# Designing a minibinder against ribonuclease VapC

The target is ribonuclease VapC from Pseudomonadota.

Target sequence: MYLIDTNIIIYHLANMPQAVYFLDNHRNQLAISTITVAEVLSFPMNDETLATMHRFLEDNFTWLDVSRDIVLKTAEIRRQKKTKTPDALIAATALQHGLILVSRNEKDFKHLPLKLINPMGN

Starting binder: DLEKLREIFRELKGIKNKEEALKEFEKLFKERFGSESEEEISEEGKSSYQFFYFILLKVFEIKQ

Here is the predicted structure of the unmutated complex.
């Protein structure tokens, strides 16, 4: 199962083919952190767009809550290397659940013992 | 409506300059949604435009 970060969702919303093809090819194998849901649903939008985005996230992703174990792992990651909390939280979620992290931000995660896919390349 | 706005991003393919991409997005939005009465879609059209304008800004921010 794949943990999708916020930036990959942004690329999908922007209709970028690499993100679109990756998510389509791995349907039913996609997860997101509830912090990613909070980020996406905080974007400026009216109630109709918000409902549509909420249904999109609900229908296409397994939602993973931020558990106490994930919080503690997040803190550990941040002590090891300066990392923004949302990025460290996503990495901790992938580690705790044994998931493949799907992200363009390889440099912030390459020191961690997790599997990473960057569908956008470079 | 969201899908129509997402299709505009396909037409922005290859534009690497942020300001050029923003101007082209505004142009394409006006062409596709500006032919209708502003009174009928102005609030919803403005919110949808604002959302995808924000998405476009995030795309360029990530690439930096």
């Amino acid at each position: 199962m794949y943990l999708i970060d916020t930036n990959i969702i942004i690329y999908h919303l922007a209709n970028m083919p690499q993100a679109v093809y990756f998510l389509d090819n791995h349907r039913n194998q996609l997860a997101i952190s509830t912090i990613t849901v909070a980020e996406v649903l905080s974007f400026p939008m009216n109630d109709e767009t918000l409902a549509t985005m909420h249904r999109f996230l609900e229908d296409n992703f397994t939602w993973l809550d931020v558990s106490r174990d994930i919080v503690l792992k997040t803190a550990e990651i941040r002590r090891q290397k300066k990392t923004k909390t949302p990025d460290a939280l996503i990495a901790a979620t992938a580690l705790q659940h044994g998931l493949i992290l799907v992200s363009r931000n390889e440099k912030d995660f390459k020191h961690l013992p997790l599997k990473l896919i960057n569908p956008m390349g470079n | 409506d969201l899908e129509k706005l997402r299709e505009i991003f396909r037409e922005l393919k290859g534009i690497k300059n942020k300001e050029e991409a923003l101007k082209e997005f505004e142009k394409l939005f006006k062409e596709r949604f500006g032919s209708e009465s502003e009174e009928e879609i102005s609030e919803e059209g403005k919110s949808s435009y604002q959302f995808f304008y924000f998405i476009l800004l995030k795309v360029f921010e990530i690439k930096q």

All structures and binding changes described here are computed predictions, and none has been confirmed by measurement.

## E7Q, S47Y and I55Y

What happens with E7Q in the binder's first helix, plus S47Y and I55Y in its third? Predicted affinity falls, and the starting design remains the baseline. Binder E7 only grazes target N15, but S47 hydrogen-bonds to the backbone of target N46, and I55 rests against target L13, A14 and F43. The variant cannot be placed reliably. The tyrosines may be too bulky, though no single substitution can be blamed.

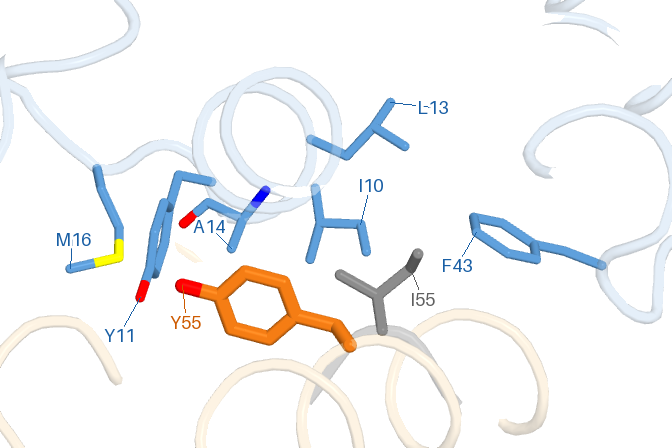
I55Y overlaid on the baseline pose near target L13, A14 and F43, with the old side chain gray, the new one orange and target residues blue. Throughout, dashed lines are the polar contacts of just the one model drawn; the text follows the consensus of the predictions, so the two can differ.

## L2H, F52K and K63Y

How does L2H in the first helix fare alongside F52K and K63Y in the third? The combination is predicted to be damaging. In the baseline, binder L2 meets target T49 and T52, while F52 skims target L13 and K63 skims target Y11 and R104. The variant's position is uncertain. Making two hydrophobic residues polar could disturb the interface or the binder's own fold.

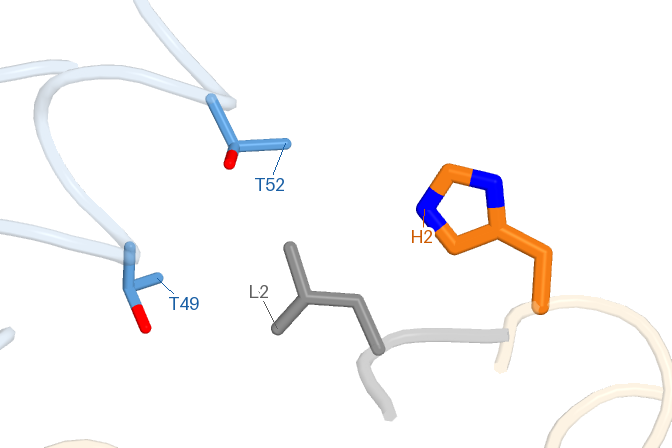
L2H overlaid on the baseline pose beside target T49 and T52.

## I55S

Can a small, polar serine stand in for binder I55? Predicted affinity falls sharply, and no dependable binding mode emerges. Target L13, A14 and F43 form a nonpolar patch that isoleucine covers. Serine probably leaves a gap there and offers a hydroxyl to side chains that cannot hydrogen-bond with it.

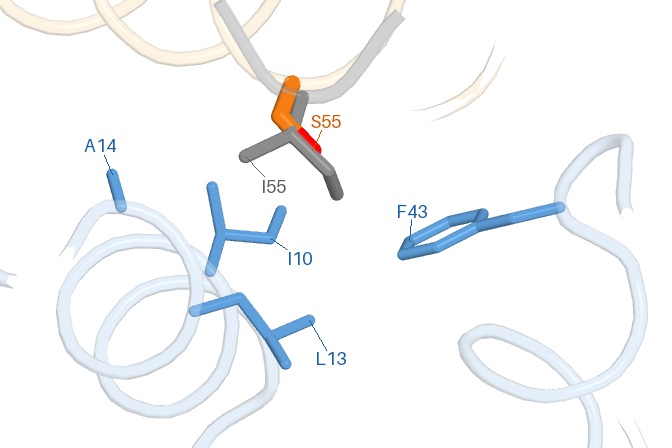
I55S overlaid on the baseline pose near target L13, A14 and F43.

## V59Y

What does tyrosine do one turn further along the binder's third helix? V59Y is predicted to be damaging. The valine sits against target Y11, and although aromatic rings can pair well, this variant has no clear docking position. The space may suit only a compact side chain.

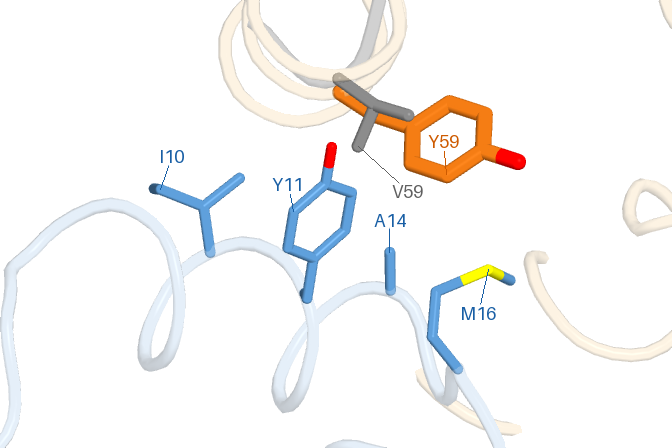
V59Y with target I10, Y11, A14 and M16.

## E44T

Does it matter if binder E44, in the third helix, becomes threonine? The substitution is predicted to be tolerated, with no real gain, so the baseline stays. E44 lies near the like charge of target E48, whereas neutral T44 just brushes target N46. Any relief from repulsion may be offset elsewhere: binder S47 loses its hydrogen bond to the target N46 backbone, and binder F51 loses touch with target M53.

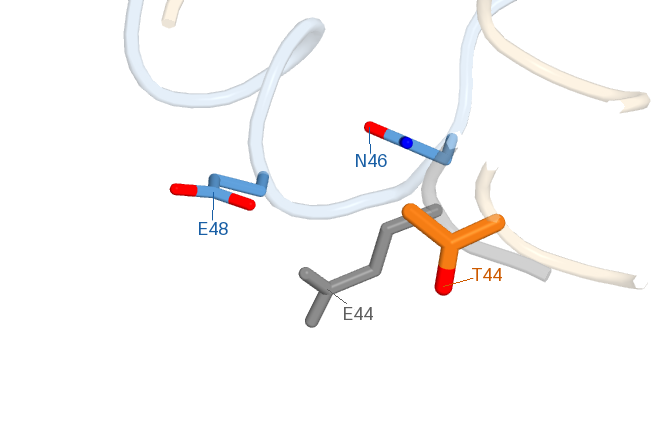
E44T with target N46 and E48.

## F51Y

What comes of adding a hydroxyl to binder F51, midway along the third helix? Predicted affinity falls. The phenylalanine nestles among target F43, M45, T49 and M53, while the tyrosine variant cannot be positioned with confidence. This largely nonpolar pocket may lack room or a partner for the hydroxyl.

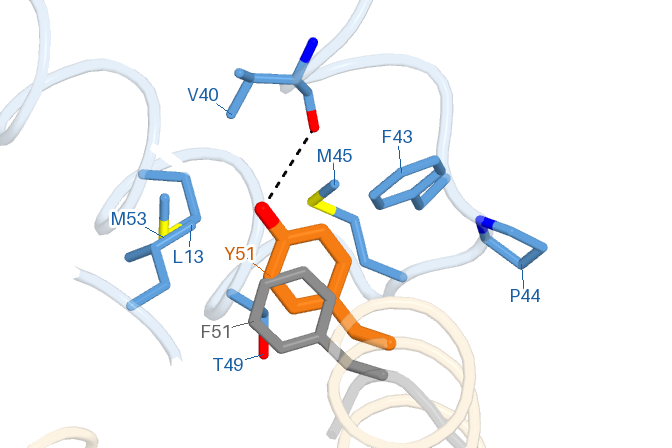
F51Y among target residues including F43, M45, T49 and M53.

## K58E

How does the third helix respond to a charge reversal at binder K58? K58E is predicted to be damaging, and the arrangement of the complex becomes uncertain. The lysine lies against target I10, with no salt bridge seen. Its long hydrocarbon stem plausibly suits isoleucine better than a shorter, negatively charged glutamate does.

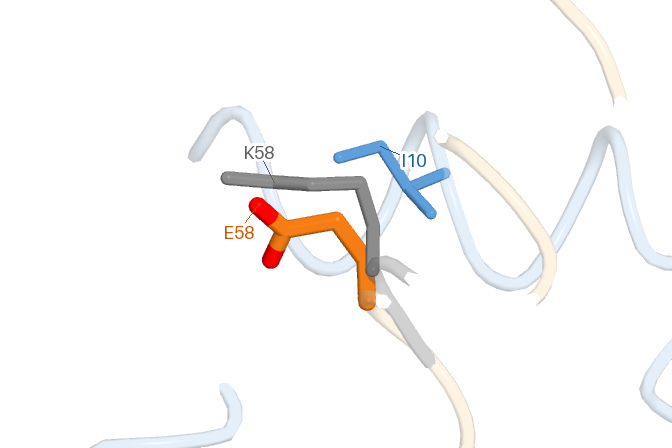
K58E beside target I10.

## F54W, I55V and K63R

What if three third-helix residues are swapped for chemical relatives? Predicted affinity falls, with no trustworthy model of the complex. Binder F54 normally covers target F43 and P44, I55 fills the neighboring patch, and K63 is peripheral. Tryptophan may crowd its site or valine underfill its own, but this step cannot separate the effects.

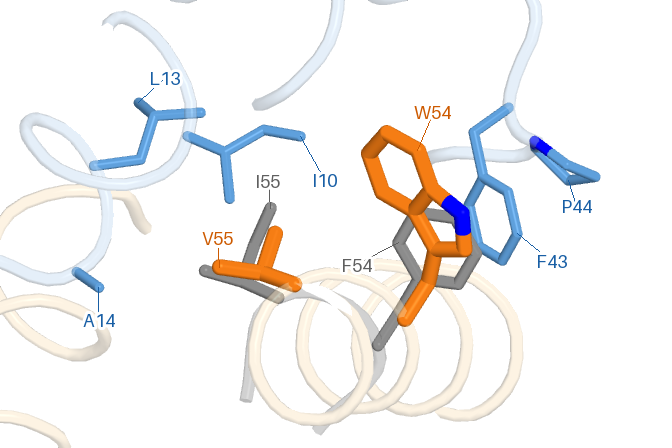
F54W and I55V with target L13, A14, F43 and P44.

## F9M

What follows when methionine replaces binder F9 in the first helix? Predicted affinity rises sharply, and this variant becomes the baseline. Both side chains contact target A14, so the visible differences lie elsewhere. Binder R10 now reaches target N15, K13 reaches target P17, and I62 reaches target R104. Meanwhile, binder S47 gives up its hydrogen bond to the target N46 backbone, and F51 leaves target M53. Flexible methionine may let the first helix settle closer than a rigid ring allows.

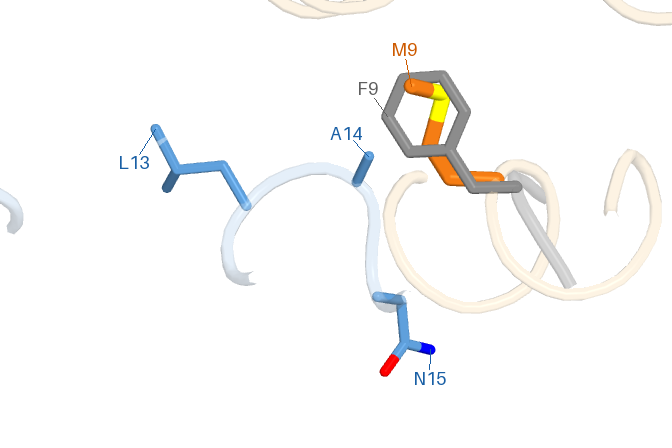
F9M with target L13, A14 and N15.

## F54G

What is the effect of removing binder F54's side chain? F54G is predicted to be severely damaging, and the binder finds no convincing placement. Glycine has nothing to lay against target F43 and P44, and it also tends to destabilize helices. Either could account for the result.

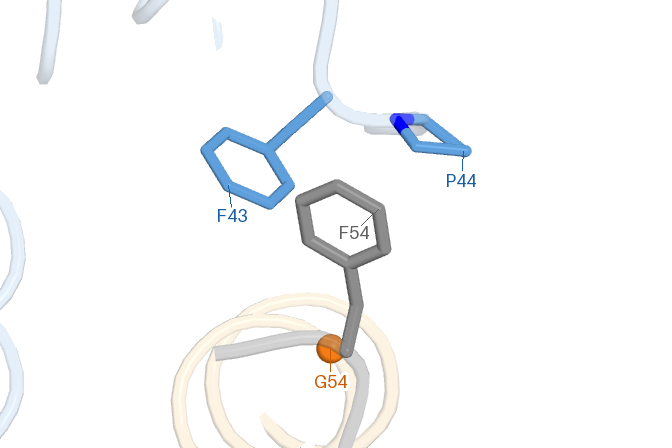
F54G beside target F43 and P44.

## R6L, F54G and I62L

Does F54G behave differently when joined by R6L in the first helix and I62L in the third? Predicted affinity again falls steeply, leaving the pose unresolved. Binder R6 hydrogen-bonds to target N15 and the H12 backbone, which a leucine side chain cannot do. Binder I62 touches target N7, I10, Y11 and R104. Since F54G alone causes a large drop, this step says little about its companions.

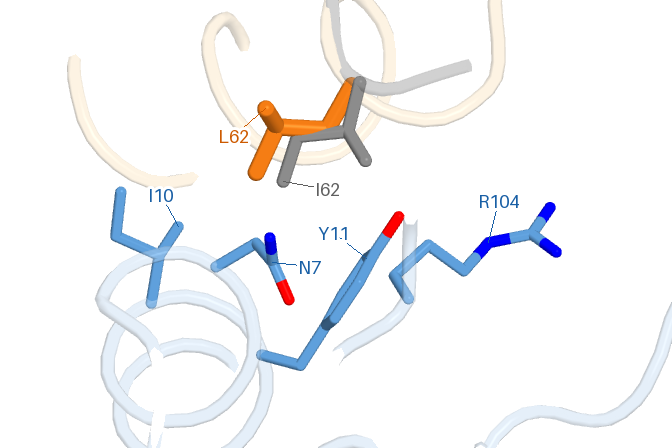
I62L with target N7, I10, Y11 and R104.

## L2F, E44T and G45A

What about L2F in the first helix together with E44T and G45A in the third? The set is predicted to be advantageous, and all three enter the baseline. Binder L2 by now only skims target T49 and T52, whereas the larger F2 presses against both and reaches target M53. Binder T44 replaces a like-charge encounter with a hydrogen bond to target E48. Neither G45 nor A45 makes steady target contact, though alanine generally favors helices. Elsewhere, binder F51 regains target M53 and I62 loses target R104.

E44T alone made little difference on the earlier baseline, and the credit here belongs to the group.

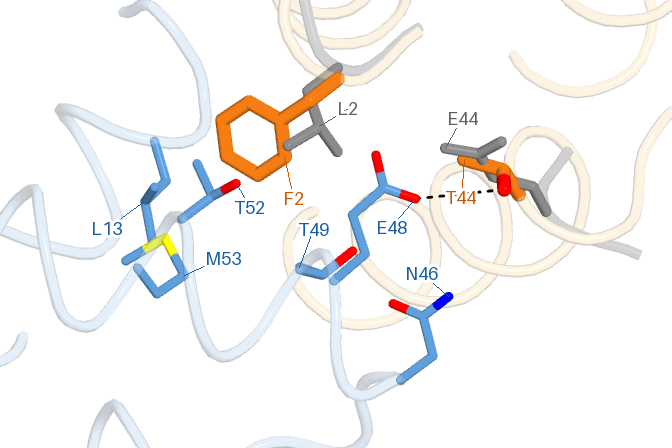
L2F and E44T with target N46, E48, T49, T52 and M53.

## R10E

What happens when binder R10, in the first helix, becomes acidic? Predicted affinity falls a long way. Arginine and glutamate both lie against target N15, so the contacts do not explain the loss. Longer-range electrostatics or interactions within the binder could be responsible.

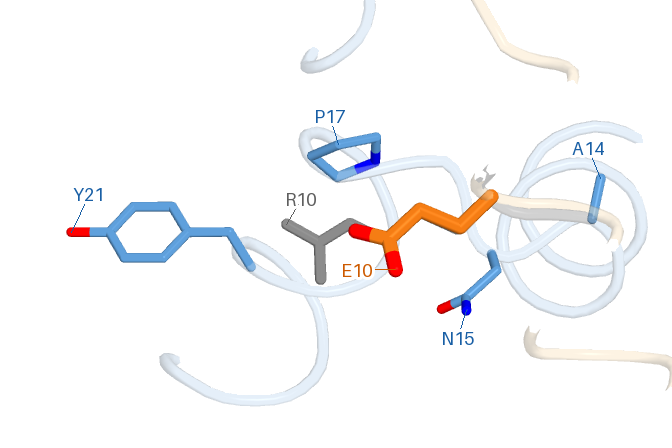
R10E with target A14, N15, P17 and Y21.

## R6V

How does valine perform in place of binder R6? It is predicted to be strongly damaging. In this baseline, R6 fits against target H12, L13 and N15 and hydrogen-bonds with each, partly through backbone atoms. V6 keeps only a faint touch on target N15, and a new contact between binder T44 and target E48 does not compensate. The site appears to need arginine's reach and hydrogen-bond donors.

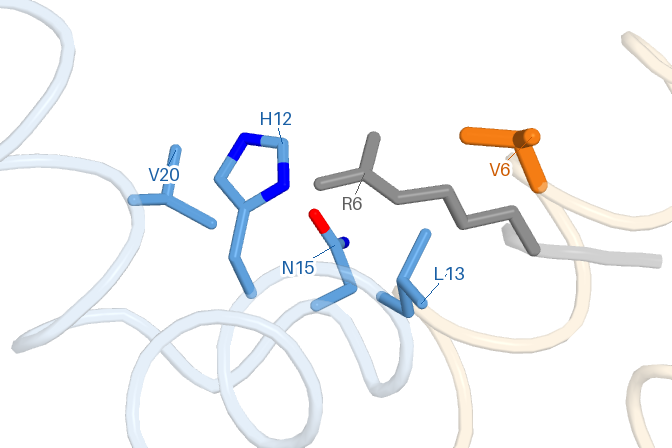
R6V with target H12, L13, N15 and V20.

## K13N

What does a shorter, neutral side chain do at binder K13, further along the first helix? Predicted affinity rises, so K13N joins the baseline. Lysine leans on target P17, while asparagine contacts target M16 instead, and binder R6 loses its hydrogen bond to the target L13 backbone. Asparagine may fit this edge more snugly, but the contacts offer no clear explanation.

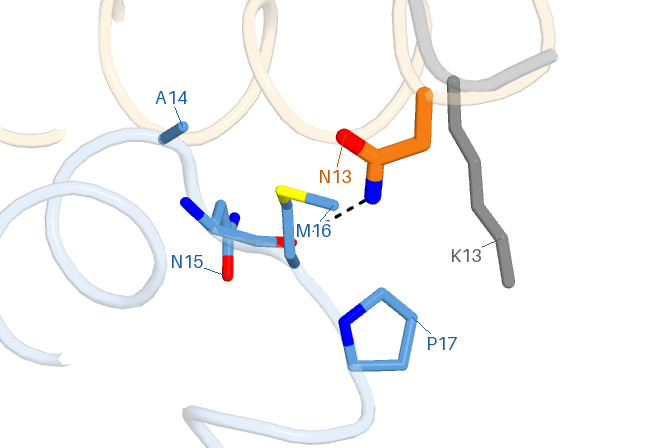
K13N with target N15, M16 and P17.

## S48M

What changes if binder S48, in the third helix, grows into methionine? Predicted affinity holds about steady, and the substitution is not kept. Serine hardly reaches target T49, while methionine lies across target T49 and T52. Binder F2 and F51 both lose target T49, with F2 gaining target L13 and F56. Binder R6 trades a hydrogen bond to target H12 for one to N15. The added bulk seems mainly to redistribute contacts.

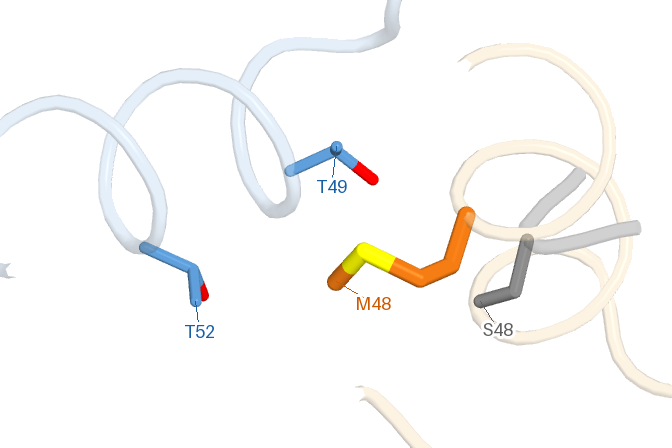
S48M beside target T49 and T52.

## I62L

How does I62L, near the end of the binder's third helix, fare alone? It is predicted to be tolerated but brings no gain, so isoleucine stays. Both isomers contact target N7, I10 and Y11, suggesting that this site accepts either branching pattern.

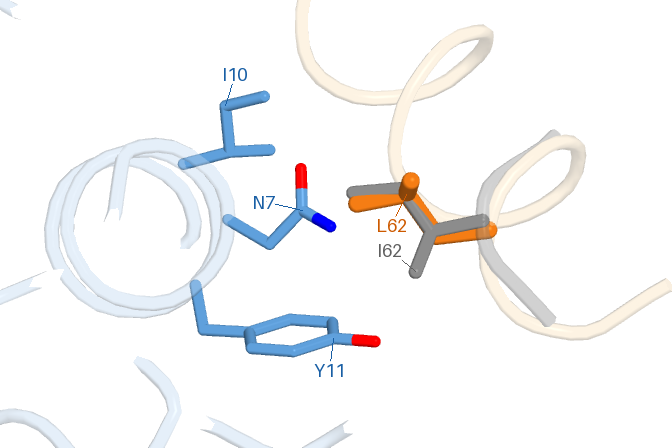
I62L beside target N7, I10 and Y11.

## What the predictions favor against VapC

The best design carries L2F, F9M, K13N, E44T and G45A. Its interface is modelled with confidence, and its predicted affinity is far above that of the start.

Final binder: DFEKLREIMRELNGIKNKEEALKEFEKLFKERFGSESEEEISETAKSSYQFFYFILLKVFEIKQ

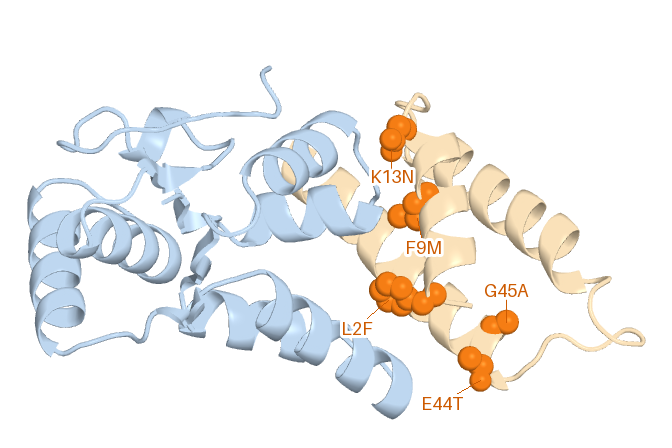
The final complex, with the target pale blue, the binder pale orange and side chains that differ from the start as orange spheres.

On the binder's third helix, the predictions favor a well-fitted hydrophobic face. That means phenylalanine at 51 and 54 around target F43, isoleucine at 55 against target L13 and A14, compact valine at 59 against target Y11, and isoleucine or leucine at 62. Binder K58 rests on target I10, and S47 hydrogen-bonds to target N46.

On the first helix, they favor arginine at 6 for hydrogen bonds to target H12 and N15, flexible methionine at 9 against target A14, arginine at 10 beside target N15, and asparagine at 13 beside target M16. Binder F2, T44 and A45 are supported only as a set, and T44's hydrogen bond is not seen in the final model.

The changes to avoid, by these predictions, are shrinking binder positions 6, 54 or 55, placing tyrosine at 51 or 59, and putting glutamate at 10 or 58.